Researcher: The surface this nanobody covers is mostly helical, with exposed methionines, leucines and alanines among polar and charged side chains. It belongs to a LysR-family regulatory helix-turn-helix protein from an unclassified Variovorax.

The target sequence is: MHQMNSMDMNLLAALDALLSTGSVSAAAERMHLSAPAMSHTLARIREALGDSVLVRAGRKLIPTPRAQAMREPLRRLMADALLLM

The starting nanobody is: QVQLQESGGGLVQAGDSLRLSCAASGRTSGIVVMGWFRQAPGKEREFVAASTGSAYYADSVKGRFTISRNNAKNTVYLQMNSLKPEDTAVYYCVALRFPLGASGGPGSSGRYWGQGTQVTVSS

The two are predicted to dock like this:
Amino acid sequence: MHQMNSMDMNLLAALDALLSTGSVSAAAERMHLSAPAMSHTLARIREALGDSVLVRAGRKLIPTPRAQAMREPLRRLMADALLLM
Amino acid sequence: QVQLQESGGGLVQAGDSLRLSCAASGRTSGIVVMGWFRQAPGKEREFVAASTGSAYYADSVKGRFTISRNNAKNTVYLQMNSLKPEDTAVYYCVALRFPLGASGGPGSSGRYWGQGTQVTVSS
Repeated sequence: MHQMNSMDMNLLAALDALLSTGSVSAAAERMHLSAPAMSHTLARIREALGDSVLVRAGRKLIPTPRAQAMREPLRRLMADALLLM
Repeated sequence: QVQLQESGGGLVQAGDSLRLSCAASGRTSGIVVMGWFRQAPGKEREFVAASTGSAYYADSVKGRFTISRNNAKNTVYLQMNSLKPEDTAVYYCVALRFPLGASGGPGSSGRYWGQGTQVTVSS
């Protein structure tokens, strides 16, 4: 992994919303952000990970193989954060 | 910023069931985890269960307690079956929040706690 951009817990929470919903607009609603703000957030996540995260497949967005593999580890990270904070 | 309101506690006999509820209100954006801790008299507060989309449990409650969450209502539930006297405690709802944008100012991320609800299990 060569991306050296920082990835904080707030950005990881947004990533969780994006992967859980599969929709920029639905994730924006869940995070109480405008759709443009969530799109900007997704761009920041893409840059930090060096991965597209969500890609268009017909009428839907689907996670990339890397993003799909991250879903359960991310959920566990969030649960562990509850214990540590 | 976030208010958590527990309900459903009470006095029951060993072997009975109870269902706890906790509703979040206020600045609920960025809540990523909701869950439960408990504190028995003279003991430290301990983890019970958490919901992130997946459910996580302390070993002492696995198979007896079930956590569920209604995201539309910002509400988490704890179904407690086969209660034992050692489950006697104040049960606290907890939420972990990581907001973005205007609601993400300093000190706004972290754990938020409810007031607690007493569960007493008599033998």

How do they meet, numbering each chain sequentially?

Modeller: The structures and outcomes here are computed, so experiments might show something different. The binder's Val32, Val33, Val94, Leu96 and framework Phe37 and Phe47 cover a hydrophobic stretch from target Met78 to Met85. CDR1 reaches target His32, CDR2 lies by Glu72, and CDR3 gathers around Asn10.

Researcher: What does Y56G do in CDR2?

Modeller: The mutant is far less likely to bind, by the model. Binder Tyr56 hydrogen-bonds to target Glu72 and the Arg76 backbone, and rests against Arg76 and Ala79. Glycine removes that whole side chain, and no reliable placement emerges. The starting design remains the current lead.

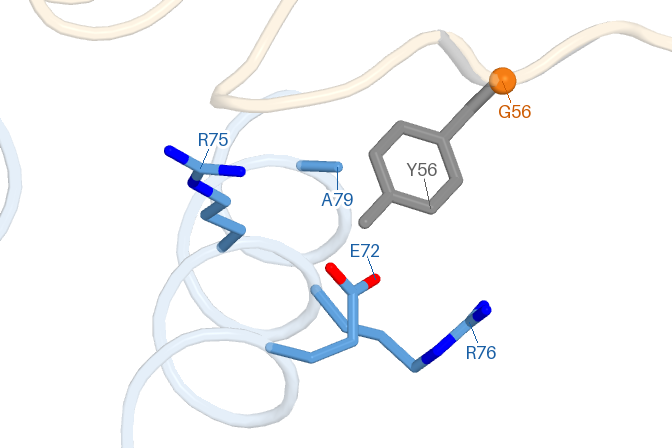
Y56G laid onto the earlier pose, with the old side chain gray, the new residue orange, and target Glu72, Arg75, Arg76 and Ala79 blue. The close-ups each come from a single predicted structure, whose polar contacts are dashed; a bond that most other predictions lack is treated as absent in the text.

Researcher: And G53D+S54G, in the same loop?

Modeller: Predicted binding becomes less likely, so the pair is dropped. Binder Gly53 grazes target Arg75, and Ser54 hydrogen-bonds to Glu72. Removing the hydroxyl or adding an acid near Glu72 could hurt, but the mutant's pose is uncertain.

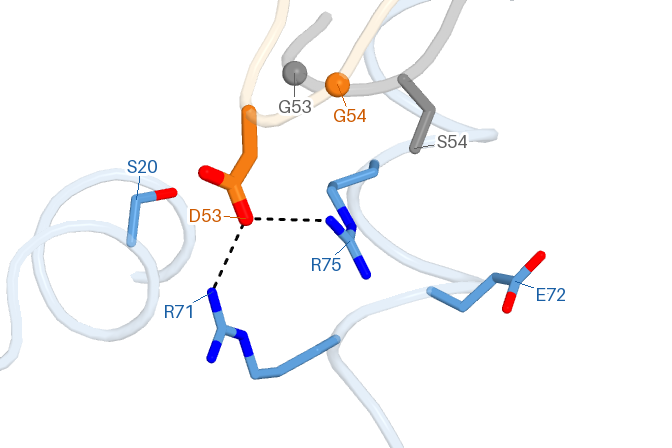
G53D+S54G beside target Ser20, Arg71, Glu72 and Arg75.

Researcher: What about S29G+P99R, in CDR1 and CDR3?

Modeller: This mutant is more likely to bind, by the model, and becomes the current lead. Where binder Ser29 leaned on target His32, Gly29 makes a backbone hydrogen bond to it, and neighbouring Gly30 bonds backbone to backbone with target Arg30. Binder Arg99 loses proline's backbone bond to target Asn10, while Phe98 gains contact with target Ala13 and Met78. Glycine's flexibility may let CDR1 settle closer, though neither edit can be credited alone.

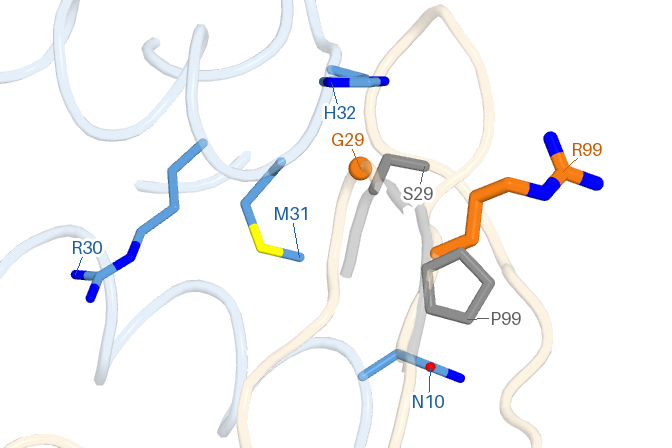
S29G+P99R with target Asn10, Arg30, Met31 and His32.

Researcher: How does Y56T+L100G fare, in CDR2 and CDR3?

Modeller: The model rates it less likely to bind than the current lead, which stays. Binder Thr56 only brushes target Ala79, and Gly100 gives up leucine's close fit against target Asn10 and Leu33. Hydrogen bonds to Asn10 return from binder Arg99 and Ser109, but apparently cannot make up for the smaller side chains.

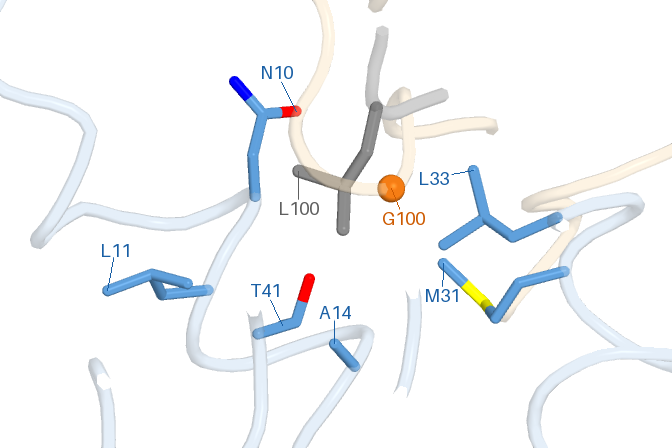
L100G among target Asn10, Ala14, Met31, Leu33 and Thr41.

Researcher: And V32K+R111G, in CDR1 and CDR3?

Modeller: Binding is much less likely in the prediction, and neither edit is kept. Binder Val32 sits against target Met78, while Arg111 lies along target Leu82 and Met85 and hydrogen-bonds to their backbone. The mutant has no dependable pose. Putting charge in a greasy spot and removing arginine's reach are both plausible costs.

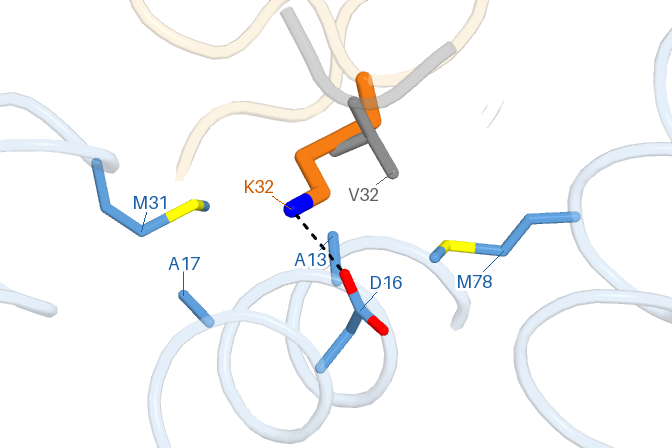
V32K near target Ala13, Asp16, Met31 and Met78.

Researcher: What happens with F98L+L100S, both in CDR3?

Modeller: It comes out far less likely to bind, by the model, and is set aside. Binder Phe98 nestles among target Met9, Asn10, Ala13, Met78 and Met85, with Leu100 against Asn10 and Leu33. Both edits shed hydrophobic surface, a possible cause, although the new contacts cannot be assigned confidently.

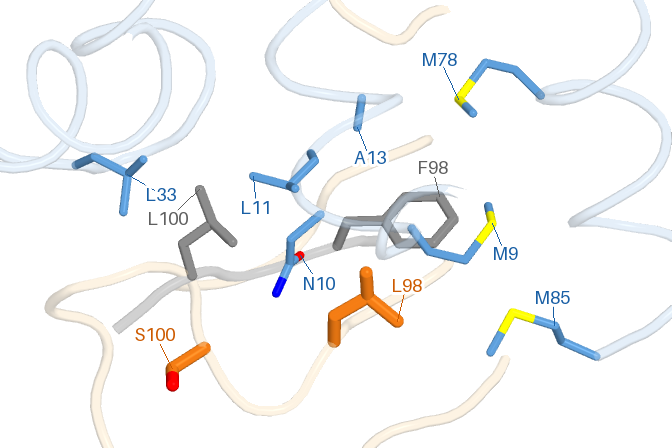
F98L+L100S with target Met9, Asn10, Leu33, Met78 and Met85.

Researcher: What of G53S+S103K, in CDR2 and CDR3?

Modeller: By the model it is less likely to bind, so the current lead stands. Binder Ser53 meets target Arg75 more fully than glycine does, and Lys103 retains the backbone bond to target His40. However, binder Ser54 loses its bond to target Glu72 and Phe98 leaves target Met78, which may outweigh the gain.

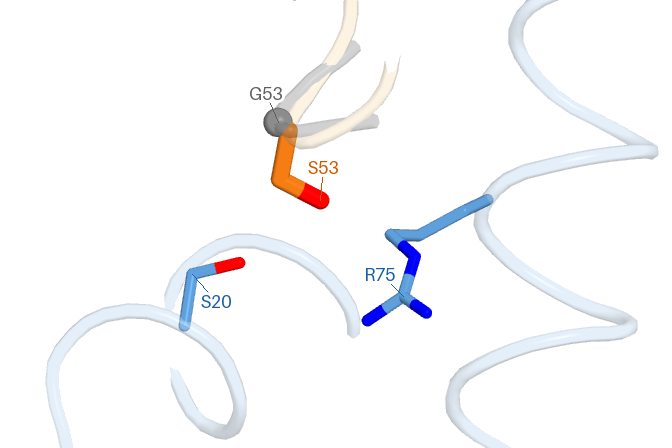
G53S beside target Ser20 and Arg75.

Researcher: And G29N+L96W, in CDR1 and CDR3?

Modeller: The predicted chance of binding falls sharply, and the pair is discarded. Binder Gly29 bonds to target His32, and Leu96 fits against target Ala81, Leu82 and Met85. Either larger replacement might crowd its site, but without a trustworthy pose that is inference.

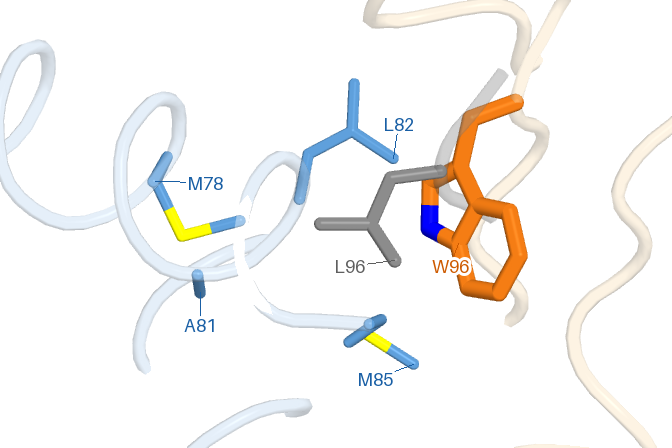
L96W facing target Met78, Ala81, Leu82 and Met85.

Researcher: What does A102P+R111K do in CDR3?

Modeller: The model finds it more likely to bind, and both edits join the current lead. Binder Pro102 skims target Leu33 as well as the Ala37 that alanine brushed. Lys111 keeps arginine's bonds to the backbone of target Leu82 and Met85, but rests only against Met85. Binder Arg99 and Ser108 gain backbone bonds to target Asn10, while Phe98 leaves target Met78. Proline may steady the loop, though the edits' effects are not separated.

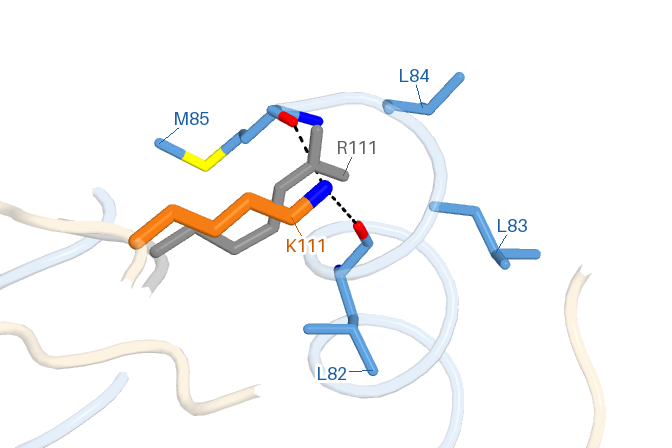
R111K alongside target Leu82, Leu83, Leu84 and Met85.

Researcher: How about Y56F in CDR2?

Modeller: It is about as likely to bind, by the model, and tyrosine stays. Binder Phe56 still lies against target Arg75, Arg76 and Ala79, without the hydrogen bonds to Glu72 and the Arg76 backbone. Set beside glycine's result, this suggests the ring matters more than the hydroxyl.

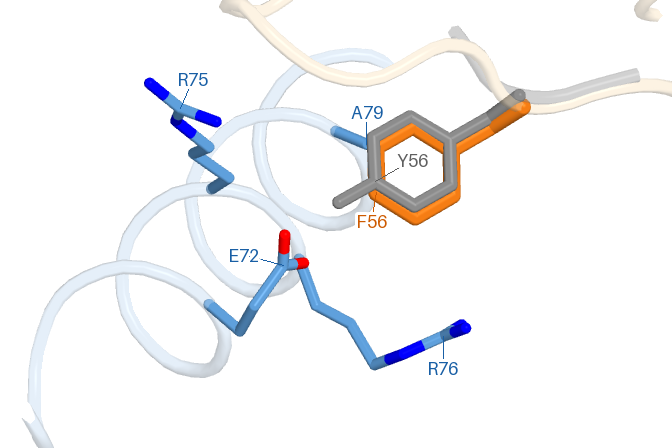
Y56F with target Glu72, Arg75, Arg76 and Ala79.

Researcher: And V33L+L96Y, in CDR1 and CDR3?

Modeller: That mutant is predicted to be far less likely to bind and goes no further. Binder Val33 contacts target Met78 and Leu82, and Leu96 also meets Leu82. The enlarged pair finds no convincing placement, perhaps because there is little spare room over this helix.

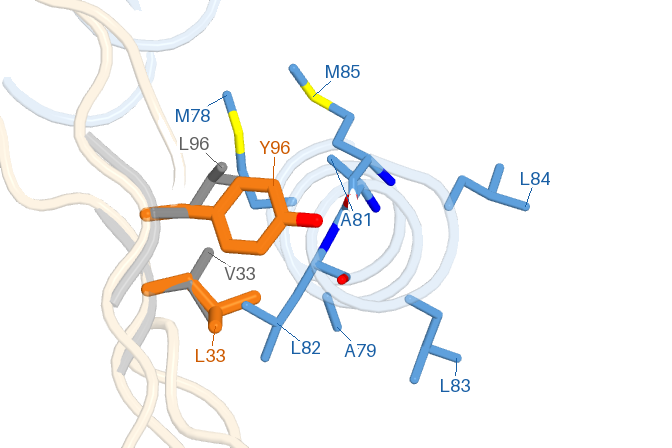
V33L+L96Y laid onto the earlier pose, by target Met78, Ala81, Leu82 and Met85.

Researcher: What comes of F98V+S108T in CDR3?

Modeller: Modelled binding is much less likely, leaving the current lead unchanged. Binder Val98 reaches target Asn10 and Ala13 but loses phenylalanine's contacts with Met9 and Met85. Thr108 lacks serine's backbone bond to Asn10. Either loss could contribute.

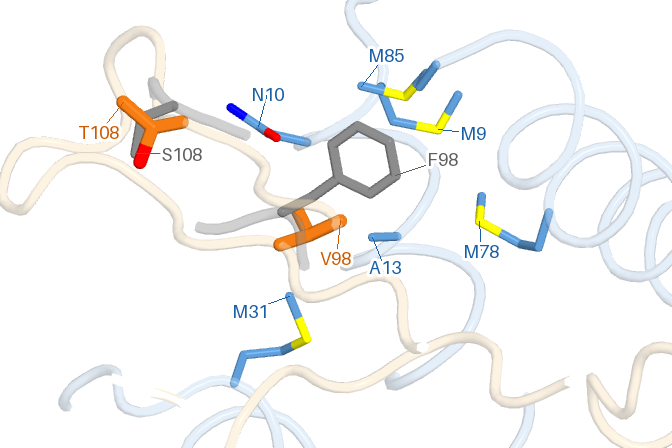
F98V+S108T among target Met9, Asn10, Ala13 and Met85.

Researcher: And F98W alone?

Modeller: It too is far less likely to bind, by the model, so Phe98 stays. Tryptophan adds contacts with target Leu12, Met78 and Ala81 but loses Met85. The bonds from binder Ser108 to target Asn10 and binder Ser54 to target Arg75 also disappear. The bigger ring may nudge the rest of the interface out of place.

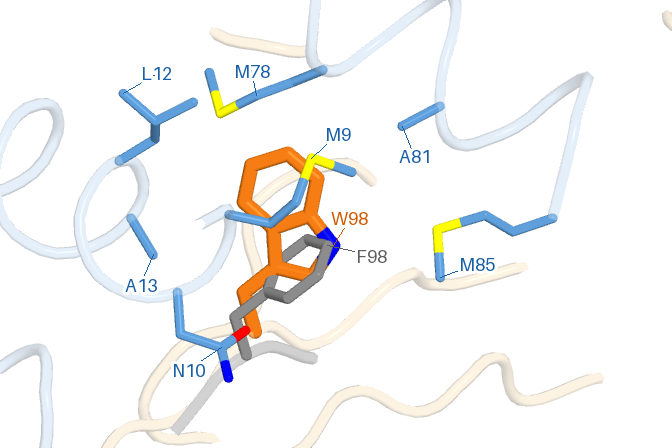
F98W surrounded by target Met9, Leu12, Met78, Ala81 and Met85.

Researcher: What does R99A do, next door?

Modeller: It makes binding more likely in the model and enters the current lead. Binder Ala99 keeps the backbone bond to target Asn10, which needs no long side chain. Binder Leu100 gains target Met31, Phe98 trades target Ala13 for Met78, and Tyr56 loses target Arg75. A small, neutral residue may help its neighbours settle, though these mixed shifts do not fully explain the gain.

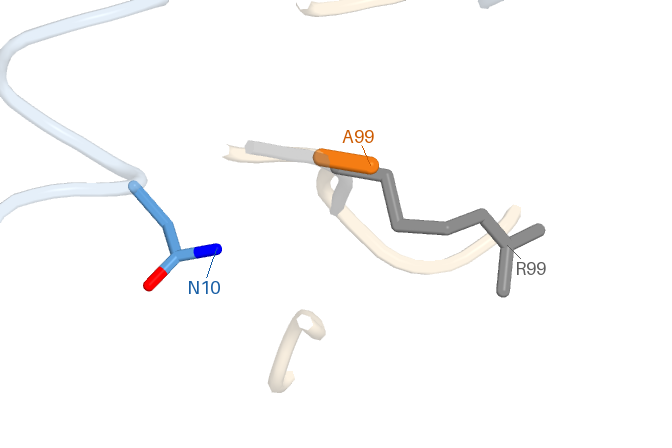
R99A beside target Asn10.

Researcher: How does G29V fare in CDR1?

Modeller: The model makes it far less likely to bind, and glycine is retained. Binder Val29 presses against target Met31 and His32, but the backbone bond to His32 goes, as does binder Gly30's bond to target Arg30. A branched side chain probably disfavours the loop shape those bonds need.

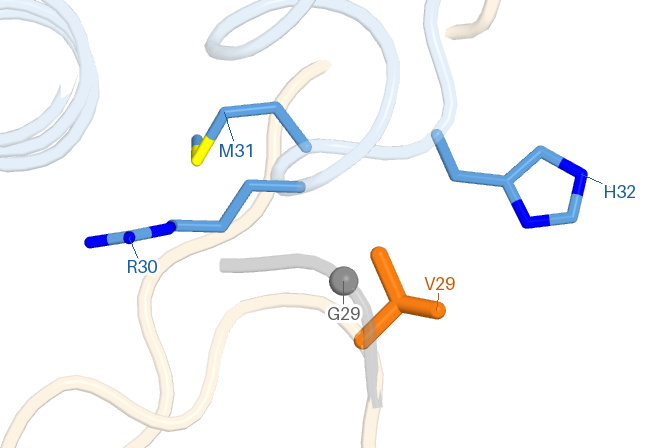
G29V with target Arg30, Met31 and His32.

Researcher: And G29N+G105D, in CDR1 and CDR3?

Modeller: This pair is much less likely to bind, by the model, and is not adopted. Binder Asn29 touches target His32 without glycine's backbone bond. Where Gly105 only grazed target Arg44, Asp105 forms a salt bridge with it and a hydrogen bond to His40, but binder Gly104 loses its backbone bond to Arg44. The new charge pairing seems not to repay these losses, though G105D's own effect is unknown.

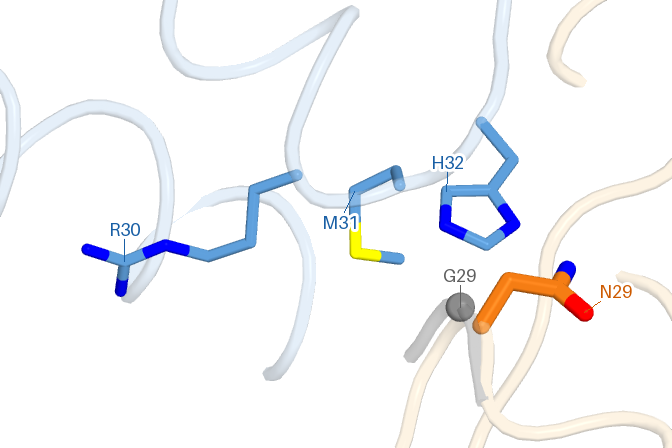
G29N with target Arg30, Met31 and His32.

Researcher: Which design is best overall?

Modeller: The current lead, carrying S29G+P99A+A102P+R111K relative to the start. By the model it is far more likely to bind than the starting nanobody, and its interface is confidently predicted.

Its sequence is: QVQLQESGGGLVQAGDSLRLSCAASGRTGGIVVMGWFRQAPGKEREFVAASTGSAYYADSVKGRFTISRNNAKNTVYLQMNSLKPEDTAVYYCVALRFALGPSGGPGSSGKYWGQGTQVTVSS

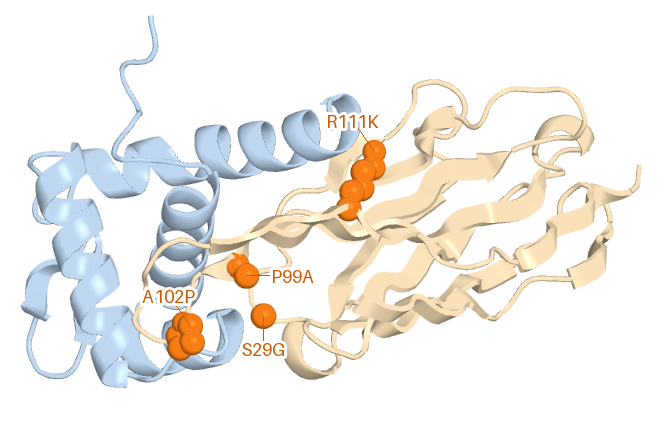
The whole final complex, with the target pale blue, the binder pale orange, and side chains that differ from the start as orange spheres.

Researcher: What does this target want from a binder?

Modeller: The predictions favor closely sized hydrophobic side chains over target Met78 to Met85: binder Val32, Val33, Leu96 and Phe98, with Leu100 covering target Met31 and Leu33. Binder position 56 suits an aromatic ring, with or without the hydroxyl. They also favor backbone hydrogen bonds, with binder Gly29 and Gly30 meeting target His32 and Arg30, and Ala99 and Ser108 meeting Asn10. A long, basic residue at binder 111 reaches the backbone of target Leu82 and Met85, and lysine there is favored together with Pro102.

In the binder, they argue against removing the ring at 56, valine at 29 and tryptophan at 98. Less firmly, because the edits come in pairs, they discourage charge at 32, extra bulk at 33 or 96, and smaller side chains at 98 or 100.